# Tuning a nanobody against a Bacteroidota DUF7079 protein

The target, a DUF7079 domain-containing protein from Bacteroidota: MIPSVNIKERTPIWIALSDFYLDTELQDSDFRYIAKTILESPYTFDEIKSINKYEVFPVLQSNLMQPAGEWAGFNEKILIKAITDHLAARNRINTMMISISYARYGWMQEDYWERLEKMYTQMKKDQK

The starting nanobody: QVQLVESGGGLVQAGGSLRLSCAASGSISSFGAVGWYRQAPGKQRELVAVINSSGSIAYADSVEGRSTISSDNAKNTVYLQLSSLKPEDTAVYYCNAATKRGRRPRDYSEYWGQGTQVTVSS

Predicted complex (target, then binder):
């Protein structure tokens, strides 16, 4: 269980990461926006990966498993509620199931993580 | 087409060990995930172990502590070492591999082997 999550700080990250679960292919401008959101946050890149794995992935991954899934953009309030409800229900068993599911399916996002990390690293250097 | 060929099954006494092999026709480093599943008579196929391209490994609760998944990229082979075998481990064991088809996370292909029988006698 995550005993304390700052919703205000987390919300921009949840919204940005939700783009990984859209049915459209992300472009460089999308990665630039996500990277900027991360840089403006109090989180490290490793923490962002953890937030995706444990907070966003369990809520949204099922959309990637549909043979012909189609996504409109997520309603912000619905997304936040889905994530917070999932976190409130967190226990040892469903945390274990997240790790299994992530090992099985998380690799599908590797290209996006590689592109995001490259963009993030470059933009961080430009901040000096 | 990707082909997966399992081997190493057989009859073994309870408490024994087996190493299953999954040989791929292509480079296993190109797969996003490679895993082992099993299906006992009258039951649904269930995950046993998975190793992915980021190096993450996961095991089903039923075999955790009694199994090890590993890969040998030079031989294009993924292994499942089973130990402390029990009669309930009796099943056909299948290799599964998945790879990306495109740039979107949903663009992937999955491949299955024909299976190898493991029979554990008491």
């Amino acid at each position: 269980m995550i005993p304390s999550v700052n919703i205000k700080e987390r919300t921009p990250i949840w919204i940005a990461l939700s783009d990984f679960y859209l049915d459209t292919e992300l472009q460089d401008s999308d990665f630039r926006y996500i990277a900027k959101t991360i840089l403006e946050s109090p989180y490290t890149f490793d923490e962002i990966k953890s937030i995706n794995k444990y907070e966003v992935f369990p809520v949204l991954q099922s959309n990637l498993m549909q043979p012909a899934g189609e996504w409109a953009g997520f309603n912000e309030k619905i997304l936040i509620k889905a994530i917070t409800d999932h976190l409130a229900a967190r226990n040892r068993i469903n945390t274990m199931m997240i790790s299994i599911s992530y090992a099985r399916y998380g690799w599908m996002q590797e290209d996006y993580w590689e592109r995001l990390e490259k963009m993030y690293t470059q933009m961080k250097k430009d901040q000096k | 087409q990707v082909q997966l060929v399992e081997s190493g099954g057989g009859l073994v006494q309870a408490g024994g060990s087996l190493r299953l092999s999954c040989a791929a026709s292509g480079s296993i480093s190109s797969f996003g995930a490679v895993g082992w599943y099993r299906q006992a008579p009258g039951k649904q196929r269930e995950l046993v172990a998975v190793i992915n391209s980021s190096g993450s490994i996961a095991y089903a609760d039923s075999v955790e502590g009694r199994s090890t998944i590993s890969s040998d990229n030079a031989k294009n082979t993924v292994y499942l070492q089973l130990s402390s075998l029990k009669p309930e481990d009796t099943a056909v064991y299948y290799c599964n591999a998945a790879t990306k088809r495109g740039r979107r996370p949903r663009d992937y292909s999955e491949y299955w082997g024909q299976g190898t029988q493991v029979t554990v006698s008491s």

The site is mostly helical, taking in target Phe20, Tyr21, Phe57, Gln61 and a stretch from Met96 to Tyr112, beside a loop carrying acidic Asp23 and Glu25. Numbering is sequential along each chain, with no antibody scheme applied.

However plausible they seem, all structures and binding effects here are computed, not measured. Each trial modifies the reference, meaning the best design so far, and is compared with it.

## 1. Gly32Phe and Ala58Leu

Binder Gly32 in CDR1 grazes target Trp107, while Ala58 in CDR2 rests against target Ile100. The Gly32Phe/Ala58Leu variant looks like a far worse binder than the reference in the prediction. It has no reliable docked position. Either larger side chain could crowd the target helix, but the pair cannot tell us which.

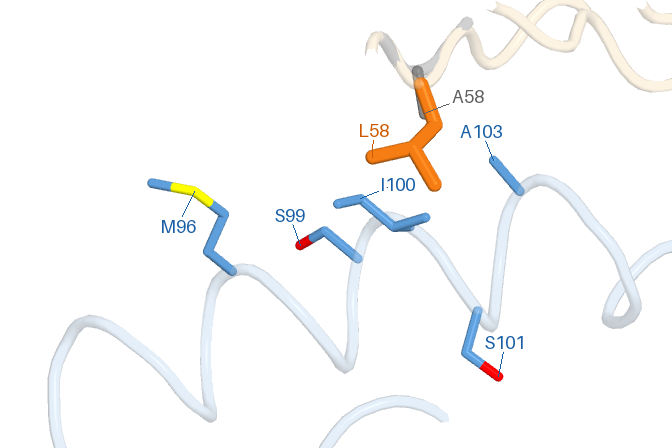
Ala58Leu laid onto the reference pose near target Met96, Ile100 and Ala103, with the old side chain gray, the new one orange and target residues blue. Dashes in these pictures mark polar contacts in a single prediction; a bond that most other predictions lack is treated as absent in the text.

## 2. Asn52Ile and Ser54Tyr

In CDR2, Asn52 hydrogen bonds to the backbone of target Ala103, and the backbone of Ser54 bonds to target Glu110. With Asn52Ile and Ser54Tyr, the complex is predicted to bind much less tightly than the reference. Its geometry is uncertain. Isoleucine cannot replace asparagine's hydrogen bond, and tyrosine may be too bulky, so either could be responsible.

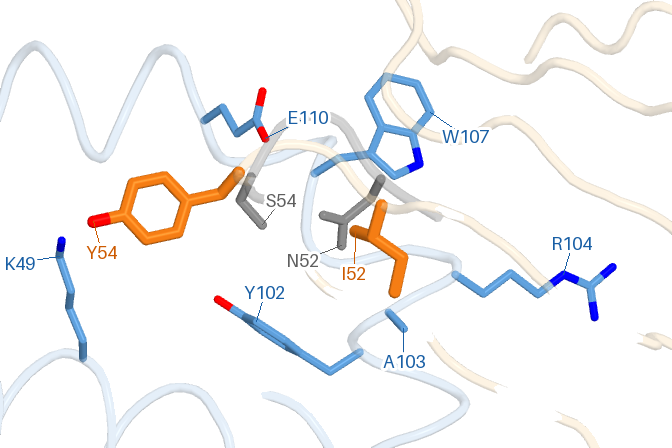
Asn52Ile and Ser54Tyr laid onto the reference pose near target Ala103, Trp107 and Glu110.

## 3. Ser53Gly

Ser53, also in CDR2, hydrogen bonds to target Glu110. If you make Ser53Gly, predicted binding goes down. The model cannot place this variant with confidence. Glycine removes the hydroxyl and adds flexibility, either of which might loosen CDR2.

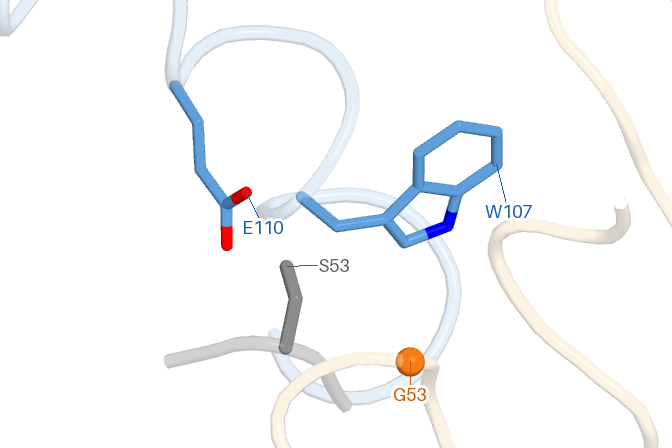
Ser53Gly with target Trp107 and Glu110.

## 4. Ala33Ile

Ala33 in CDR1 lies against target Trp107. Computational scoring places Ala33Ile below the reference. No dependable pose emerges, though my guess is that isoleucine overfills the space beside the indole ring.

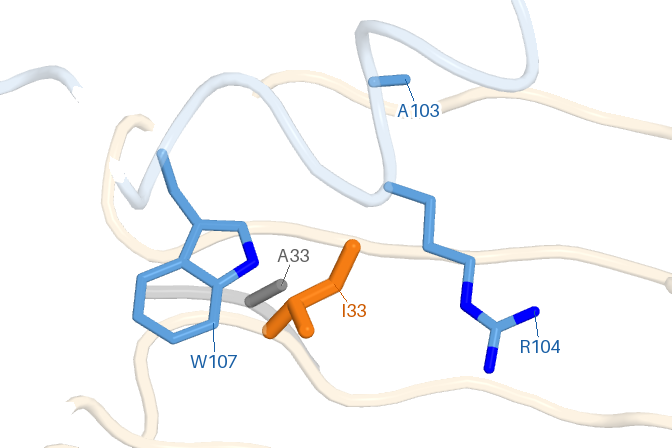
Ala33Ile with target Ala103, Arg104 and Trp107.

## 5. Ala58Leu

This time the CDR2 alanine facing target Ile100 changes alone. Swapped into the reference, Ala58Leu is predicted to impair binding, and the docking is unresolved. Leucine suits isoleucine chemically, so the trouble is probably space. The loss is smaller than in trial 1, suggesting that Gly32Phe also hurt there.

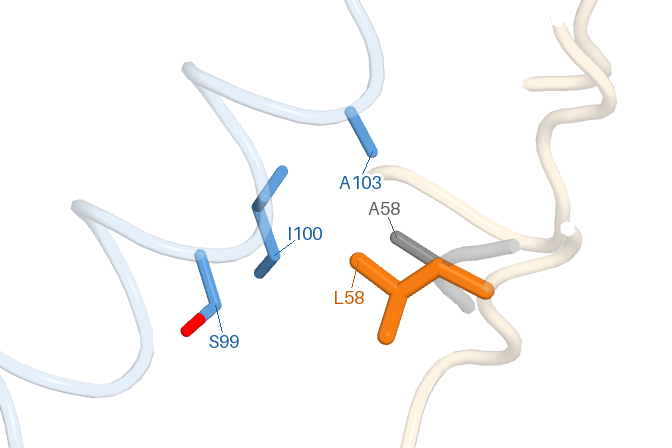
Ala58Leu with target Ser99, Ile100 and Ala103.

## 6. Gly32Leu and Ala33Leu

Both CDR1 residues face target Trp107, Gly32 only marginally. Here's my read on Gly32Leu with Ala33Leu: probably a large loss in predicted affinity. There is no trustworthy pose to inspect. Adjacent leucines may add more bulk than this corner can hold.

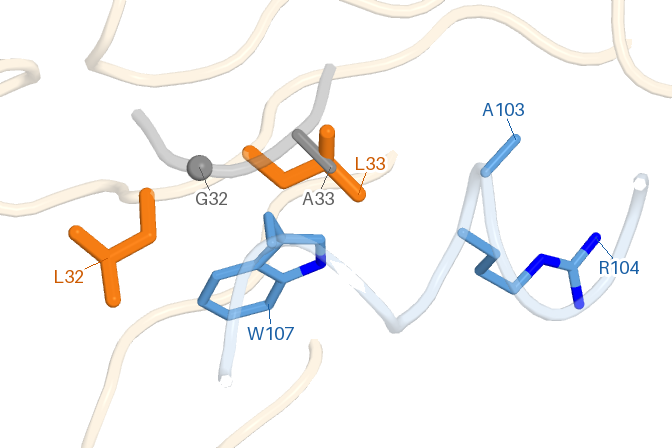
Gly32Leu and Ala33Leu with target Ala103, Arg104 and Trp107.

## 7. Thr99Gln

Thr99 in CDR3 only brushes target Trp107. The Thr99Gln variant looks like a better binder than the reference in the model, and becomes the new reference. Glutamine's contact with Trp107 is just as faint, although binder Arg104 now meets target Thr24. The local contacts don't explain the gain; perhaps CDR3 settles differently.

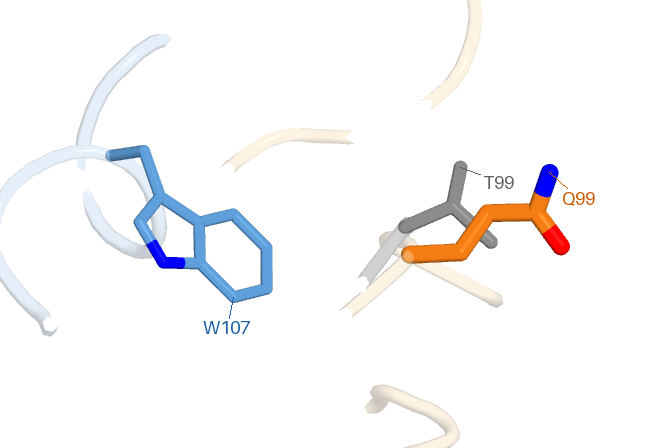
Thr99Gln with target Trp107.

## 8. Lys100Gln

Lys100 in CDR3 hydrogen bonds to the backbone of target Met108 and lies against target Asp111. The Lys100Gln complex is expected to bind less tightly than the reference. Glutamine merely skims target Trp107 and Met108, and the hydrogen bond is gone. Lysine's reach, and perhaps its positive charge near Asp111, seem useful here.

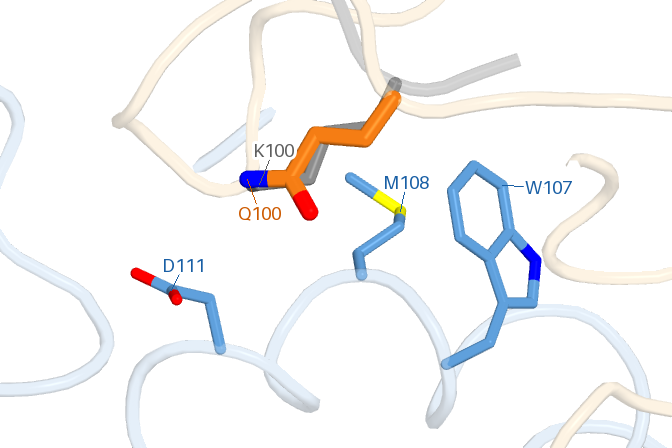
Lys100Gln with target Trp107, Met108 and Asp111.

## 9. Arg106Phe

Arg106 in CDR3 forms a salt bridge with target Asp23, contacts Leu64, and hydrogen bonds to the backbones of Asn63 and Gln66. If you make Arg106Phe, computed binding goes up, so this substitution is carried forward.

The ring sits somewhere different, among target Tyr21, Gln61, Tyr105, Met108 and Gln109. Burying it in this partly aromatic pocket probably outweighs arginine's polar bonds, which must compete with water. Elsewhere, binder Leu47 meets target Ile100, Asn52 meets Trp107, and Ser54 takes over from Ser53 in bonding to target Glu110. Binder Ala98 and Lys100 ease away from target Trp107 and Asp111, respectively.

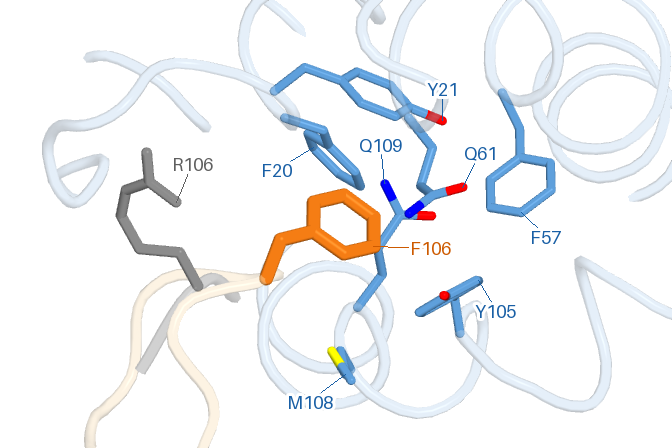
Arg106Phe with target Tyr21, Phe57, Gln61, Tyr105, Met108 and Gln109.

## 10. Ser54Lys and Glu110Trp

Binder Ser54 hydrogen bonds to target Glu110, while the binder's own Glu110, in CDR3, forms a salt bridge with target Arg104. Scoring of the modelled Ser54Lys/Glu110Trp variant places it far below the reference, without a convincing pose. Tryptophan cannot keep that salt bridge, and lysine may fit poorly despite its acidic neighbor. The two effects can't be separated.

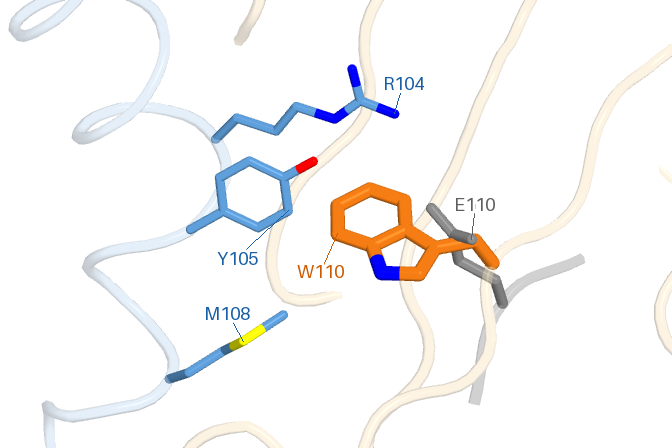
Binder Glu110Trp with target Arg104, Tyr105 and Met108.

## 11. Ala33Val and Ala98Leu

Ala33 in CDR1 contacts target Trp107, and Ala98 in CDR3 now sits at the fringe of Trp107 and Met108. Swapped into the reference, Ala33Val and Ala98Leu boost predicted binding, and both are kept.

Val33 nestles against target Arg104 and Trp107, while Leu98 reaches target Arg104, Tyr105 and Met108. Binder Asn96 gains a hydrogen bond to target Arg104, and Ser54 loses its bond to target Glu110. The pair probably fills gaps along the helix, though neither earns individual credit. Valine may fit where the larger isoleucine seemed not to, but the surrounding design has changed too.

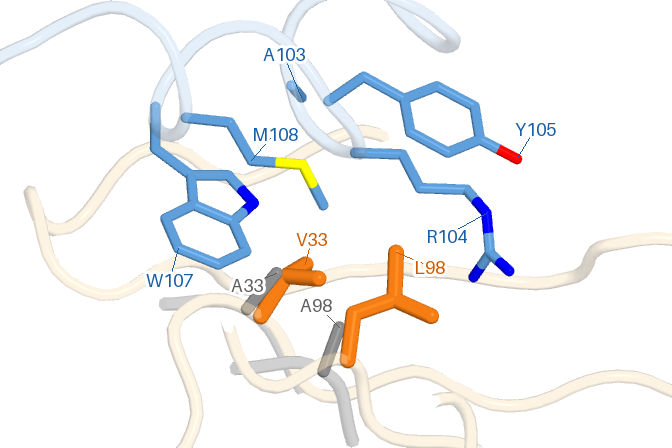
Ala33Val and Ala98Leu with target Arg104, Tyr105, Trp107 and Met108.

## 12. Gly32Leu

Gly32 in CDR1 still makes only glancing contact with target Trp107. My read on Gly32Leu alone: probably a steep drop in computed affinity. The binder's placement becomes uncertain. Every variant enlarging this residue has fared badly, suggesting that the loop needs glycine's small size or unusual backbone freedom.

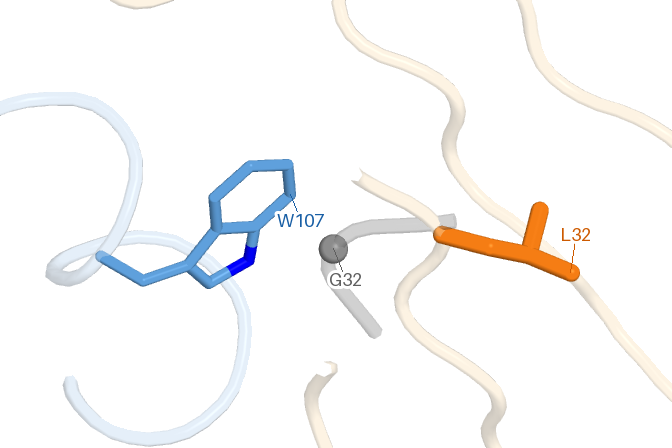
Gly32Leu with target Trp107.

## 13. Arg104Asn

Binder Arg104 in CDR3 lies along target Asp23 and Thr24, forming a salt bridge and a backbone hydrogen bond with Asp23. The Arg104Asn variant looks like a much weaker predicted binder than the reference.

Asparagine hardly reaches target Thr24, Glu25 and Tyr112. Binder Leu98 and Lys100 also lose packing against target Met108, and Phe106 leaves Phe57, while Phe106 and Tyr108 pick up target Leu64 and Met65, respectively. The shorter side chain may let CDR3 slip out of position.

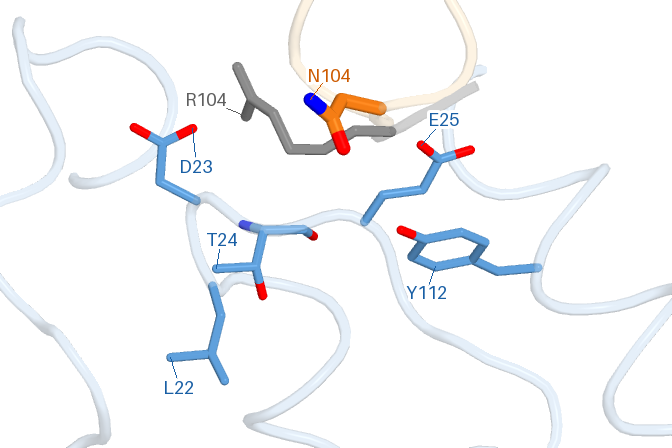
Binder Arg104Asn with target Asp23, Thr24, Glu25 and Tyr112.

## 14. Leu98Ala and Phe106Arg

These substitutions restore starting residues in CDR3. Leu98 contacts target Arg104, Tyr105 and Met108, and Phe106 fills the pocket lined by Tyr21, Phe57 and Tyr105. The Leu98Ala/Phe106Arg complex is modelled to bind far less tightly than the reference.

Ala98 rests on target Trp107, and Arg106 regains its bonds to target Asp23, Asn63 and Gln66. Binder Ser53 bonds to target Glu110 again, but Asn96 loses its hydrogen bond and Lys100 its packing. The recovered polar bonds apparently cannot replace the hydrophobic burial, consistent with trial 9.

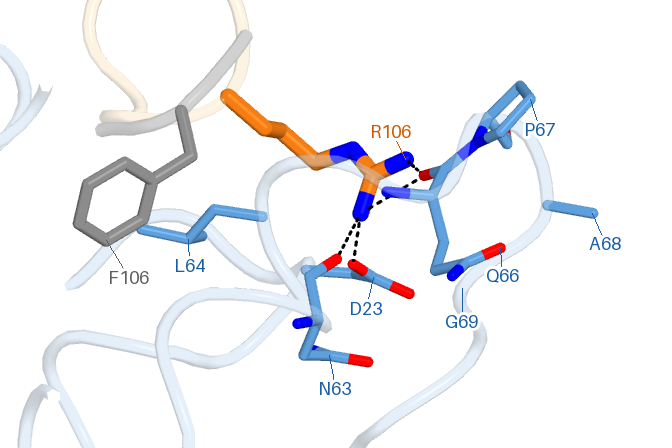
Phe106Arg with target Asp23, Asn63, Leu64 and Gln66.

## 15. Arg104Trp

In the reference, binder Arg104 bonds to target Asp23 and leans on Thr24. If you make Arg104Trp, predicted binding stays about the same, and the reference is retained. Tryptophan gives up the polar bonds but spreads across target Asp23, Thr24 and Glu25. Taken with the asparagine result, this suggests that a large side chain covering the loop can do without a positive charge.

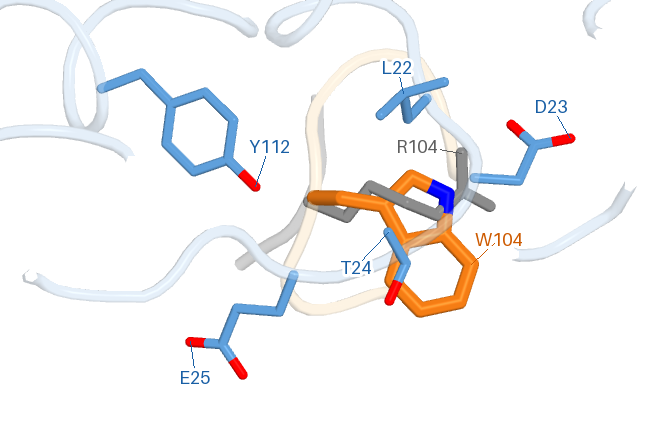
Binder Arg104Trp with target Asp23, Thr24 and Glu25.

## The best design and what the target wants

The best design comes from trial 11 and carries Ala33Val, Ala98Leu, Thr99Gln and Arg106Phe. It is predicted to bind far better than the starting nanobody, with a confidently modelled interface.

Its sequence: QVQLVESGGGLVQAGGSLRLSCAASGSISSFGVVGWYRQAPGKQRELVAVINSSGSIAYADSVEGRSTISSDNAKNTVYLQLSSLKPEDTAVYYCNALQKRGRRPFDYSEYWGQGTQVTVSS

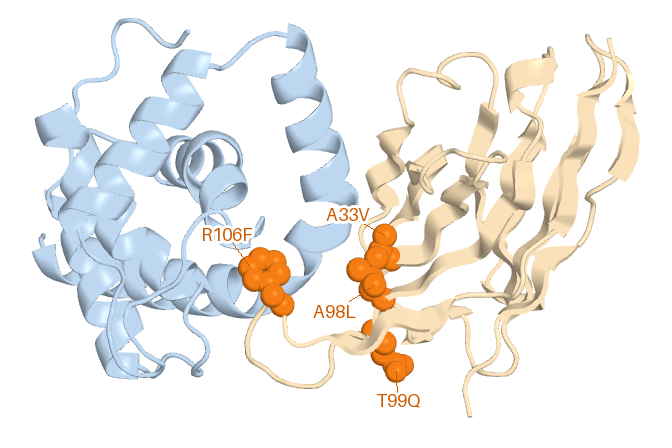
The final complex, with the target pale blue, the binder pale orange and side chains differing from the start as orange spheres.

The predictions favor a hydrophobic core supplied largely by CDR3. Binder Phe106 fills the pocket around target Tyr21, Phe57, Tyr105 and Met108, while Val33 and Leu98, favored as a pair, cover the helix from target Arg104 to Met108. Around that core, they favor lysine at binder position 100, a large residue such as arginine or tryptophan at 104, and glutamine at 99, for unclear reasons.

Binder Tyr37, Asn96 and Glu110 make polar bonds to target Arg104, Asn52 bonds to the Ala103 backbone, and Arg103 pairs with target Glu25. These look worth keeping, though none is tested alone.

The predictions argue against enlarging binder Gly32 or Ala58, going beyond valine at 33, removing the Ser53 side chain, or shortening the residues at 100 and 104. Extra bulk appears to help where there is a pocket to receive it, and to hurt where the fit is already close.